Designing a minibinder against an Apea-like HEPN domain protein

The target is an Apea-like HEPN domain-containing protein from Hyphomicrobiales, possibly a single domain of it. Its binding site is mostly helical and mixes nonpolar side chains with charged ones.

Target sequence: MRRAEVSNDLKDLAFDFLYFFSRFEYALKANQYLKKEGVGQPAEAGWQKFRDRWQDEYKVSIAAKALIAANPKKQIVGEDCSLDFKPTALDHLSTLGQVISHCQTVRNNLFHGGKSGPKGFDSPERTKELLPLVLTVLAELAVSCDLNNDYTGYY

Starting binder, 83 residues: GLEERREILKEVNTALEDIRREAEEIKERGLSIMVVVRLIKALVEHVNEAGDKEIAEYVEKELEKVWKENPDVKEEFLKELAQ

The predicted pose of the binder on its target:
Amino acid sequence: MRRAEVSNDLKDLAFDFLYFFSRFEYALKANQYLKKEGVGQPAEAGWQKFRDRWQDEYKVSIAAKALIAANPKKQIVGEDCSLDFKPTALDHLSTLGQVISHCQTVRNNLFHGGKSGPKGFDSPERTKELLPLVLTVLAELAVSCDLNNDYTGYY
Amino acid sequence: GLEERREILKEVNTALEDIRREAEEIKERGLSIMVVVRLIKALVEHVNEAGDKEIAEYVEKELEKVWKENPDVKEEFLKELAQ
């Protein structure tokens, strides 16, 4: 079974991705980047507040440029109501906003299914390309945006 | 200036470390060579934009080491350039 063999390597990569993406979202919350600020509200990671805080200081890295060039595609409803994929139109966002949007697109495509399709954009090979790029970018953001202590899971 | 050049060199060295690490991950865990190809393309574009001949020569020498260790990455990178 070739699926079982690929699934082991992809399983380990997907677990690393889940773990470190979750660590980054924890680091956002621990540093007061919250989606909703009302007392008693669910504590959800505030990606927009994080972007707004850092976007004017952000200098895009070579790894982040590689992620942008890889151009993760968002799942959409196609013309025949079938599942489809399109490039994300991000030119209205800051560079950090674009990088964050790509990271979230990769996470959403991984967790929302759609691993089978006519185009192969969610293929195991494409996943093995995109997950390491996002992991590299998140690690860089954690350092450059003062999140690394909470990101590395020290305590 | 000197400050700008040091910054470019830091960025280049970080990318080279990423490339080396991901190239080892290909061999050890069967990951996609396209990770490394995209990092190299982004590095080359960055170096070309900087226009620093000494940094470009340095990057060429470092990439020759990558090519020797990873001929499949070199082959795919050259295919991407031909397109």

The binder meets the site with helix 1, helix 2 and the loop between them. The target offers nonpolar surface at Ile62, Ala63, Ala66, Pro132 and Leu133, and charges at residues such as Asp16, Lys65 and Glu129.

All structures and changes in binding here come from computation, not experiment. Each variant is made from, and compared with, the best design so far, called the parent. Replacements are always in the binder.

Variant 1. Arginine 29 to aspartate and alanine 42 to methionine give a large predicted loss. In the parent, Arg29 on helix 1 forms a salt bridge with target Asp16, and Ala42 on helix 2 rests against target Ile62, Lys65 and Ala66. The variant cannot be placed reliably on the target. Aspartate may repel Asp16, and methionine may be too long for the space. The starting design remains the parent.

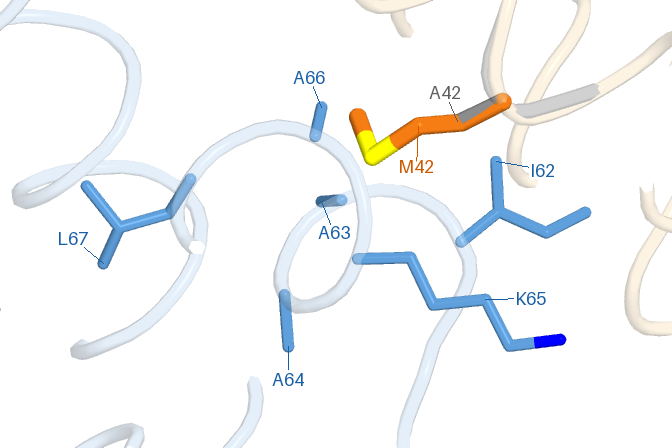
Alanine 42 to methionine, laid onto the parent's pose near target Ile62, Lys65 and Ala66, with the old side chain gray, the new one orange and target residues blue. In every panel, a dashed line is a polar contact in that particular model; the description keeps to bonds found in a majority of the models.

Variant 2. With glutamate 7 to isoleucine, valine 35 to methionine and leucine 39 to phenylalanine, predicted affinity decreases sharply. The parent's Glu7 only grazes target Lys59, but on helix 2 Val35 sits against target Glu129, Pro132 and Leu133, and Leu39 against target Ala63 and Leu133. No dependable complex emerges, perhaps because these nonpolar positions lack room for larger side chains.

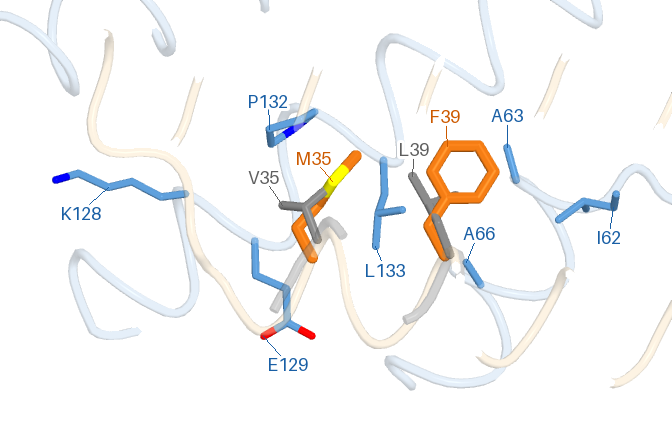
Valine 35 to methionine and leucine 39 to phenylalanine, near target Ala63, Pro132 and Leu133.

Variant 3. Leucine 43 to glutamate and histidine 46 to aspartate, both on helix 2, bring a large predicted loss. Both original residues lie against target Ile62, and His46 also hydrogen-bonds to target Lys65. The new arrangement is uncertain, but carboxylates pressed against isoleucine would lose water with little in return, a cost the nearby lysine may not offset.

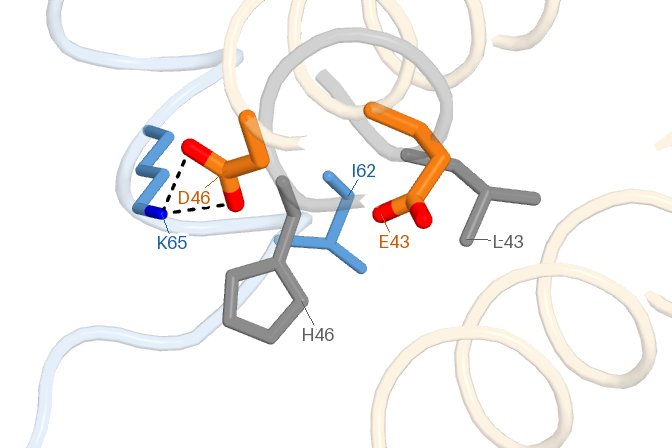
Leucine 43 to glutamate and histidine 46 to aspartate, beside target Ile62 and Lys65.

Variant 4. Leucine 31 to isoleucine, isoleucine 33 to proline and histidine 46 to valine yield a predicted gain. In the loop, Ile31 settles against target Pro132, which leucine only brushes. Pro33 lightly touches target Glu125 and may steady the start of helix 2, where proline is often tolerated. Val46 gives up the hydrogen bond to target Lys65 but lies against that residue and Ile62. Elsewhere, binder Glu22 takes over from Arg21 in hydrogen-bonding to target Thr136, binder Ser32 gains a backbone hydrogen bond with target Lys128, and binder Glu49 loses its salt bridge to target Lys65. Closer nonpolar fit may explain the gain, though no replacement is tested alone. This variant becomes the parent.

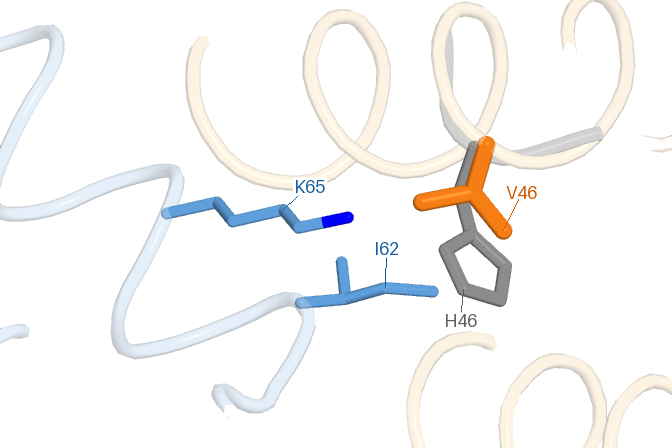
Histidine 46 to valine, beside target Ile62 and Lys65.

Variant 5. After glutamate 7 to phenylalanine, glutamate 22 to aspartate and glycine 30 to proline, predicted affinity decreases greatly. Phe7 now reaches target Lys59, and Pro30 presses on target Asp9, Leu13 and Lys128, but the shorter Asp22 loses the hydrogen bond to target Thr136. Binder Val35 also loses its packing with target Leu133. Proline may distort a loop that needs glycine's flexibility, so added contacts need not mean a better fit.

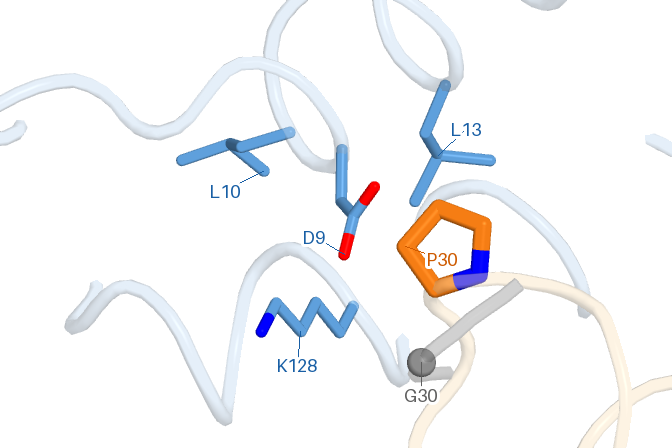
Glycine 30 to proline, near target Asp9, Leu13 and Lys128.

Variant 6. Arginine 21 to glycine and glutamate 22 to proline produce a large predicted loss. In the parent, Arg21 skims target Thr136 and Glu22 hydrogen-bonds to it, while the variant has no trustworthy bound structure. Glycine favors disorder and proline lacks the amide hydrogen needed within a helix, so together they probably disrupt helix 1.

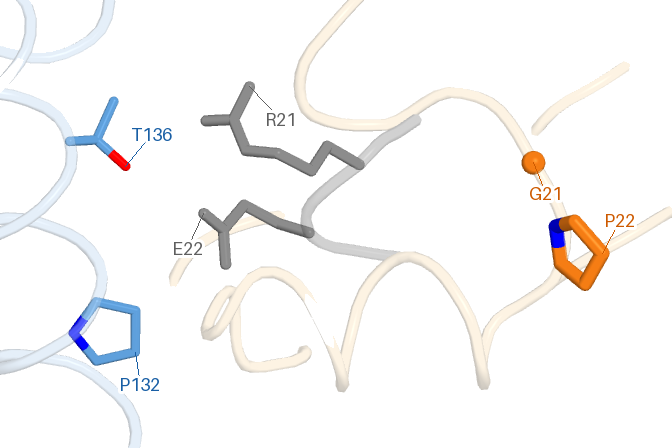
Arginine 21 to glycine and glutamate 22 to proline, laid onto the parent's pose near target Pro132 and Thr136.

Variant 7. Serine 32 to phenylalanine, arginine 38 to leucine and alanine 42 to phenylalanine cause a steep decrease in predicted affinity. The parent's Ser32 nestles among target Glu125, Lys128 and Glu129 and hydrogen-bonds to Glu125, while its Arg38 on helix 2 forms a salt bridge with target Glu129. The variant's placement is unresolved. Its new side chains cannot make those polar bonds, and rings at positions 32 and 42 probably crowd the interface.

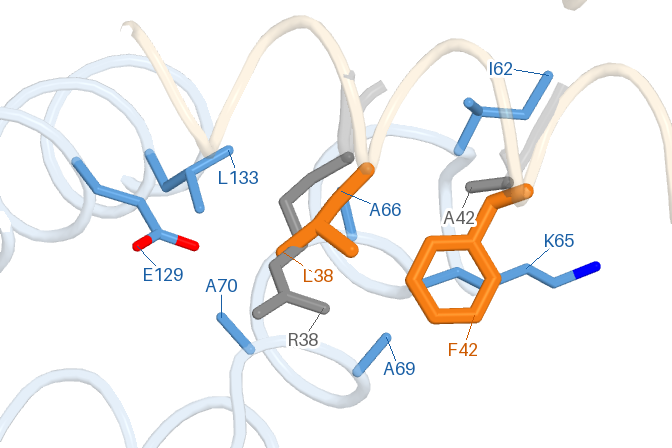
Arginine 38 to leucine and alanine 42 to phenylalanine, laid onto the parent's pose near target Ile62, Ala66 and Glu129.

Variant 8. Glutamate 7 to histidine, glutamate 11 to threonine and valine 46 to phenylalanine leave predicted affinity about the same. On helix 1, His7 gains contact with target Lys59, and Thr11 stays against target Ile62. Phe46 keeps target Ile62 but loses Lys65, and binder Arg38 and Ala42 each shed some packing. These changes may cancel, and the parent is kept.

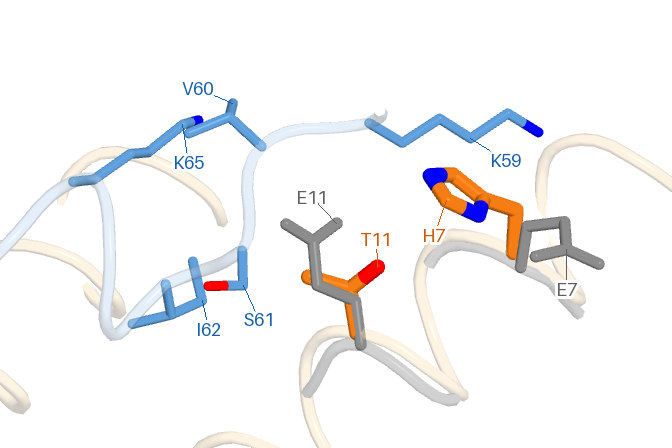
Glutamate 7 to histidine and glutamate 11 to threonine, near target Lys59 and Ile62.

Variant 9. Combining glutamate 11 to methionine, serine 32 to lysine and arginine 38 to asparagine leads to a large predicted loss. No credible complex shows whether Met11 keeps glutamate's contact with target Ile62. Asparagine is short and neutral, so it cannot preserve the salt bridge to target Glu129, and lysine may be too large for serine's niche despite the acidic residues nearby.

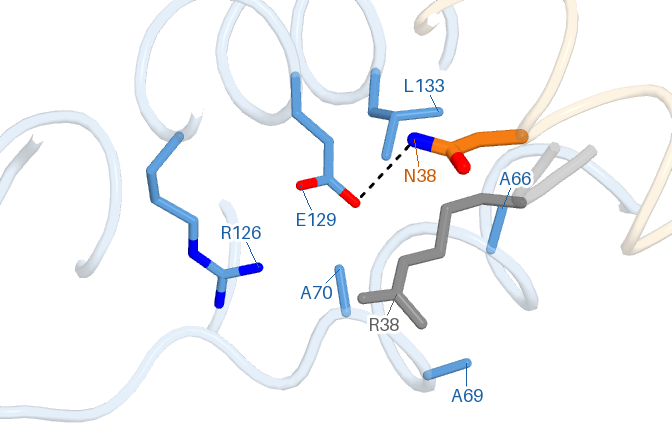
Arginine 38 to asparagine, near target Ala70, Arg126 and Glu129.

Variant 10. With arginine 29 to asparagine and serine 32 to tyrosine, predicted affinity decreases steeply. The binder loses the charge that pairs with target Asp16 and gains a ring where serine fits against target Glu125, Lys128 and Glu129. Either could be responsible, and the bound geometry is too uncertain to tell.

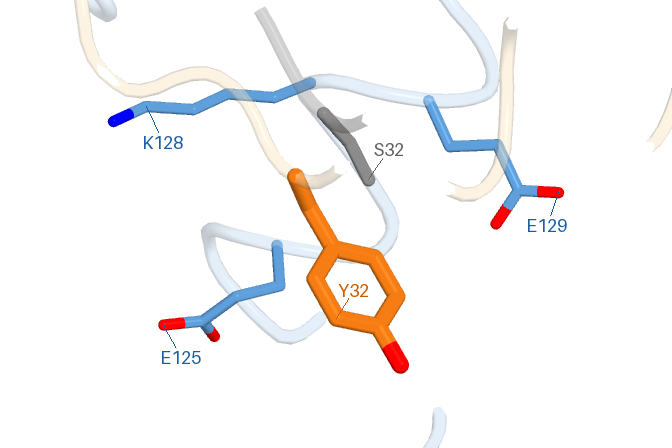
Serine 32 to tyrosine, beside target Glu125, Lys128 and Glu129.

Variant 11. Glutamate 11 to aspartate and glutamate 80 to arginine make essentially no difference to predicted affinity. The shorter Asp11 only grazes target Ile62, while binder Glu7 picks up a salt bridge to target Lys59, possibly compensating. Position 80, on helix 4, has no lasting contact with the target in either form. Neither replacement is carried forward from this variant.

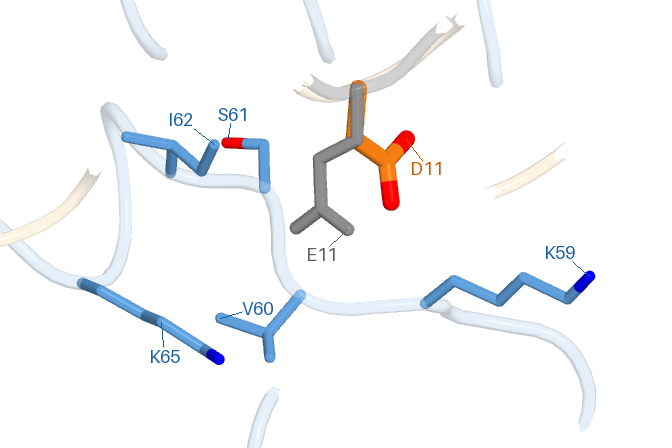
Glutamate 11 to aspartate, near target Lys59 and Ile62.

Variant 12. Alanine 15 to methionine, aspartate 18 to isoleucine and arginine 38 to valine result in a large predicted loss. On the parent's helix 1, Ala15 rests on target Ile62 and Asp18 sits near the like-charged target Glu140. The variant finds no convincing position. Any relief from repulsion is presumably outweighed by crowding at position 15 or by loss of the salt bridge to target Glu129.

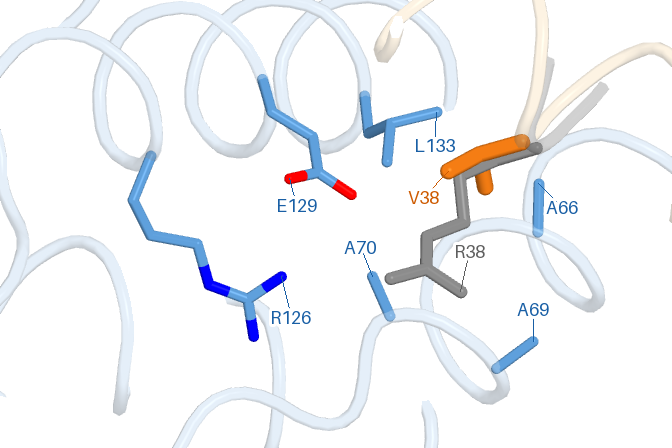
Arginine 38 to valine, laid onto the parent's pose near target Ala66, Glu129 and Leu133.

Variant 13. For arginine 21 to glutamine and glutamate 49 to lysine, the predicted loss is large. Gln21 gives up only a glancing touch on target Thr136, and position 49 has no steady contact before or after, so the contacts do not explain the result. Longer-range charge effects are possible, since Glu49 pairs with target Lys65 in the starting design.

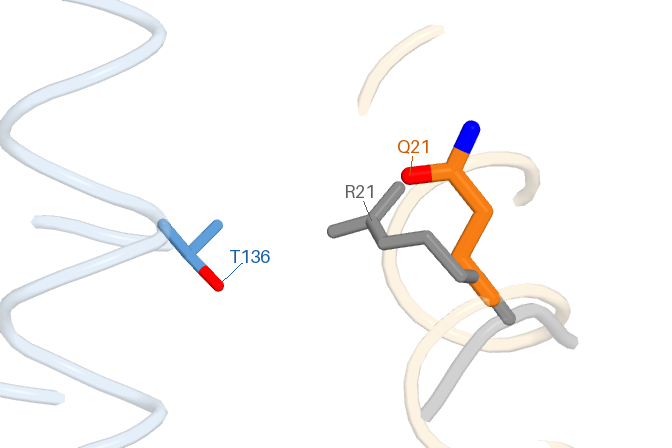
Arginine 21 to glutamine, near target Thr136.

Variant 14. Methionine 34 to valine, leucine 43 to phenylalanine and glutamate 49 to aspartate decrease predicted affinity by a wide margin. The parent's Met34 lies along target Glu129 and its Leu43 against target Ile62, but the new contacts cannot be assigned reliably. Valine and aspartate are poorer helix formers and may weaken helix 2, while phenylalanine may not fit leucine's space.

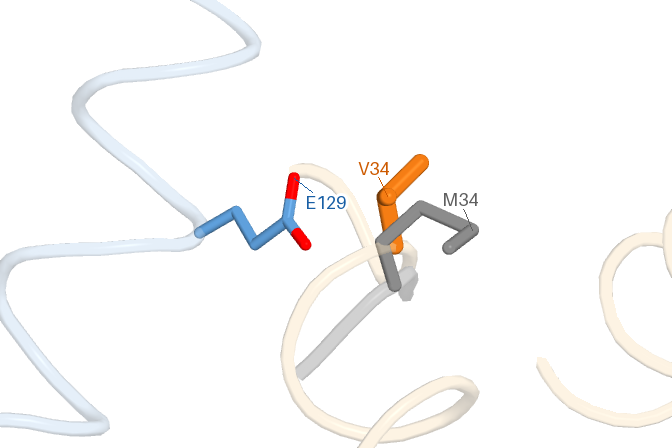
Methionine 34 to valine, laid onto the parent's pose beside target Glu129.

Variant 15. Glutamate 7 to lysine and glycine 30 to tyrosine incur a large predicted loss. The parent's Glu7 has no steady partner, and its Gly30 just reaches target Asp9 and Lys128. The complex is poorly defined. Lysine could repel target Lys59, and tyrosine, like proline earlier, may not suit the loop's shape.

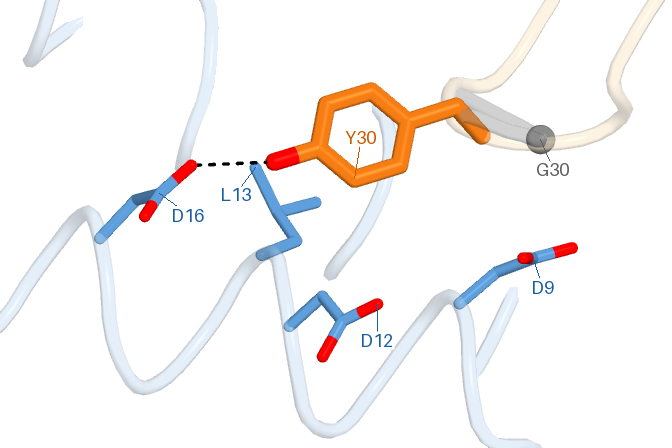
Glycine 30 to tyrosine, near target Asp9, Asp12, Leu13 and Asp16.

Variant 16. With glutamate 11 to aspartate and glutamate 22 to leucine, predicted affinity increases. Asp11 again eases away from target Ile62, and Leu22 trades a hydrogen bond for light contact with target Pro132 and Thr136. Binder Arg21 regains its hydrogen bond to that threonine and binder Asp18 settles against it, although binder Arg38 and Leu39 lose packing with target Leu133. Asp11 also appears in the neutral variant 11, which points to Leu22 without strictly isolating it. Leucine may suit the nonpolar surroundings and leave the threonine free for arginine. Both replacements are kept.

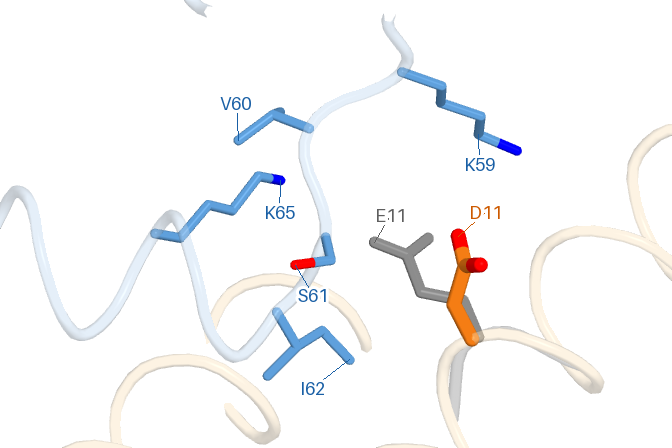
Glutamate 11 to aspartate, near target Lys59, Ile62 and Lys65.

Variant 16 is the best design overall, with a large predicted gain over the start. It carries Ile31, Pro33 and Val46 from variant 4, together with Asp11 and Leu22, and its interface is modelled with confidence.

Final binder: GLEERREILKDVNTALEDIRRLAEEIKERGISPMVVVRLIKALVEVVNEAGDKEIAEYVEKELEKVWKENPDVKEEFLKELAQ

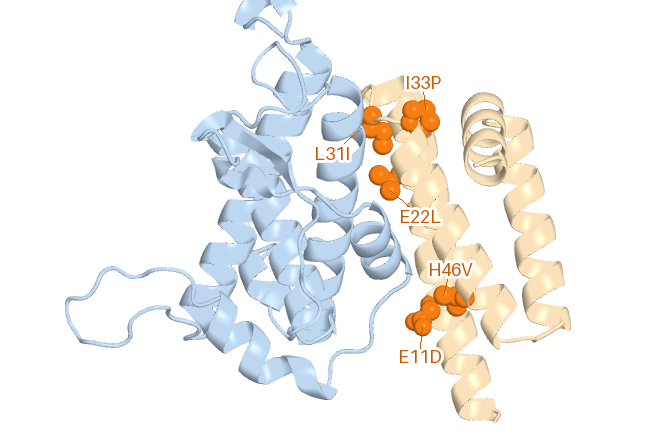
The whole final complex, with the target pale blue, the binder pale orange and side chains that differ from the start as orange spheres.

The predictions favor a binder that covers the target's nonpolar surface with small or medium aliphatic side chains. Binder Ala15, Ala42, Leu43 and Val46 gather around target Ile62, and binder Leu39 meets target Ala63. Binder Ile31 and Val35 share target Pro132 and extend to target Leu13 and Leu133, respectively.

Around that packing, they favor arginines at binder positions 29 and 38 to pair with target Asp16 and Glu129, and Arg21, with leucine beside it, to hydrogen-bond to target Thr136. In the binder's loop they favor Gly30 and a small, polar Ser32, which bonds to target Glu125 and the backbone of Lys128. Binder positions 7, 11 and 46 appear to allow more variety.

The predictions disfavor extra bulk at binder positions 15, 30, 32, 35, 39, 42 and 43, acidic residues at 43 and 46, removal of the interface arginines, and helix breakers within helix 1. Because every variant combines replacements, these preferences are inferences, best supported where different replacements repeatedly accompany a predicted loss, as at Ser32 and Arg38.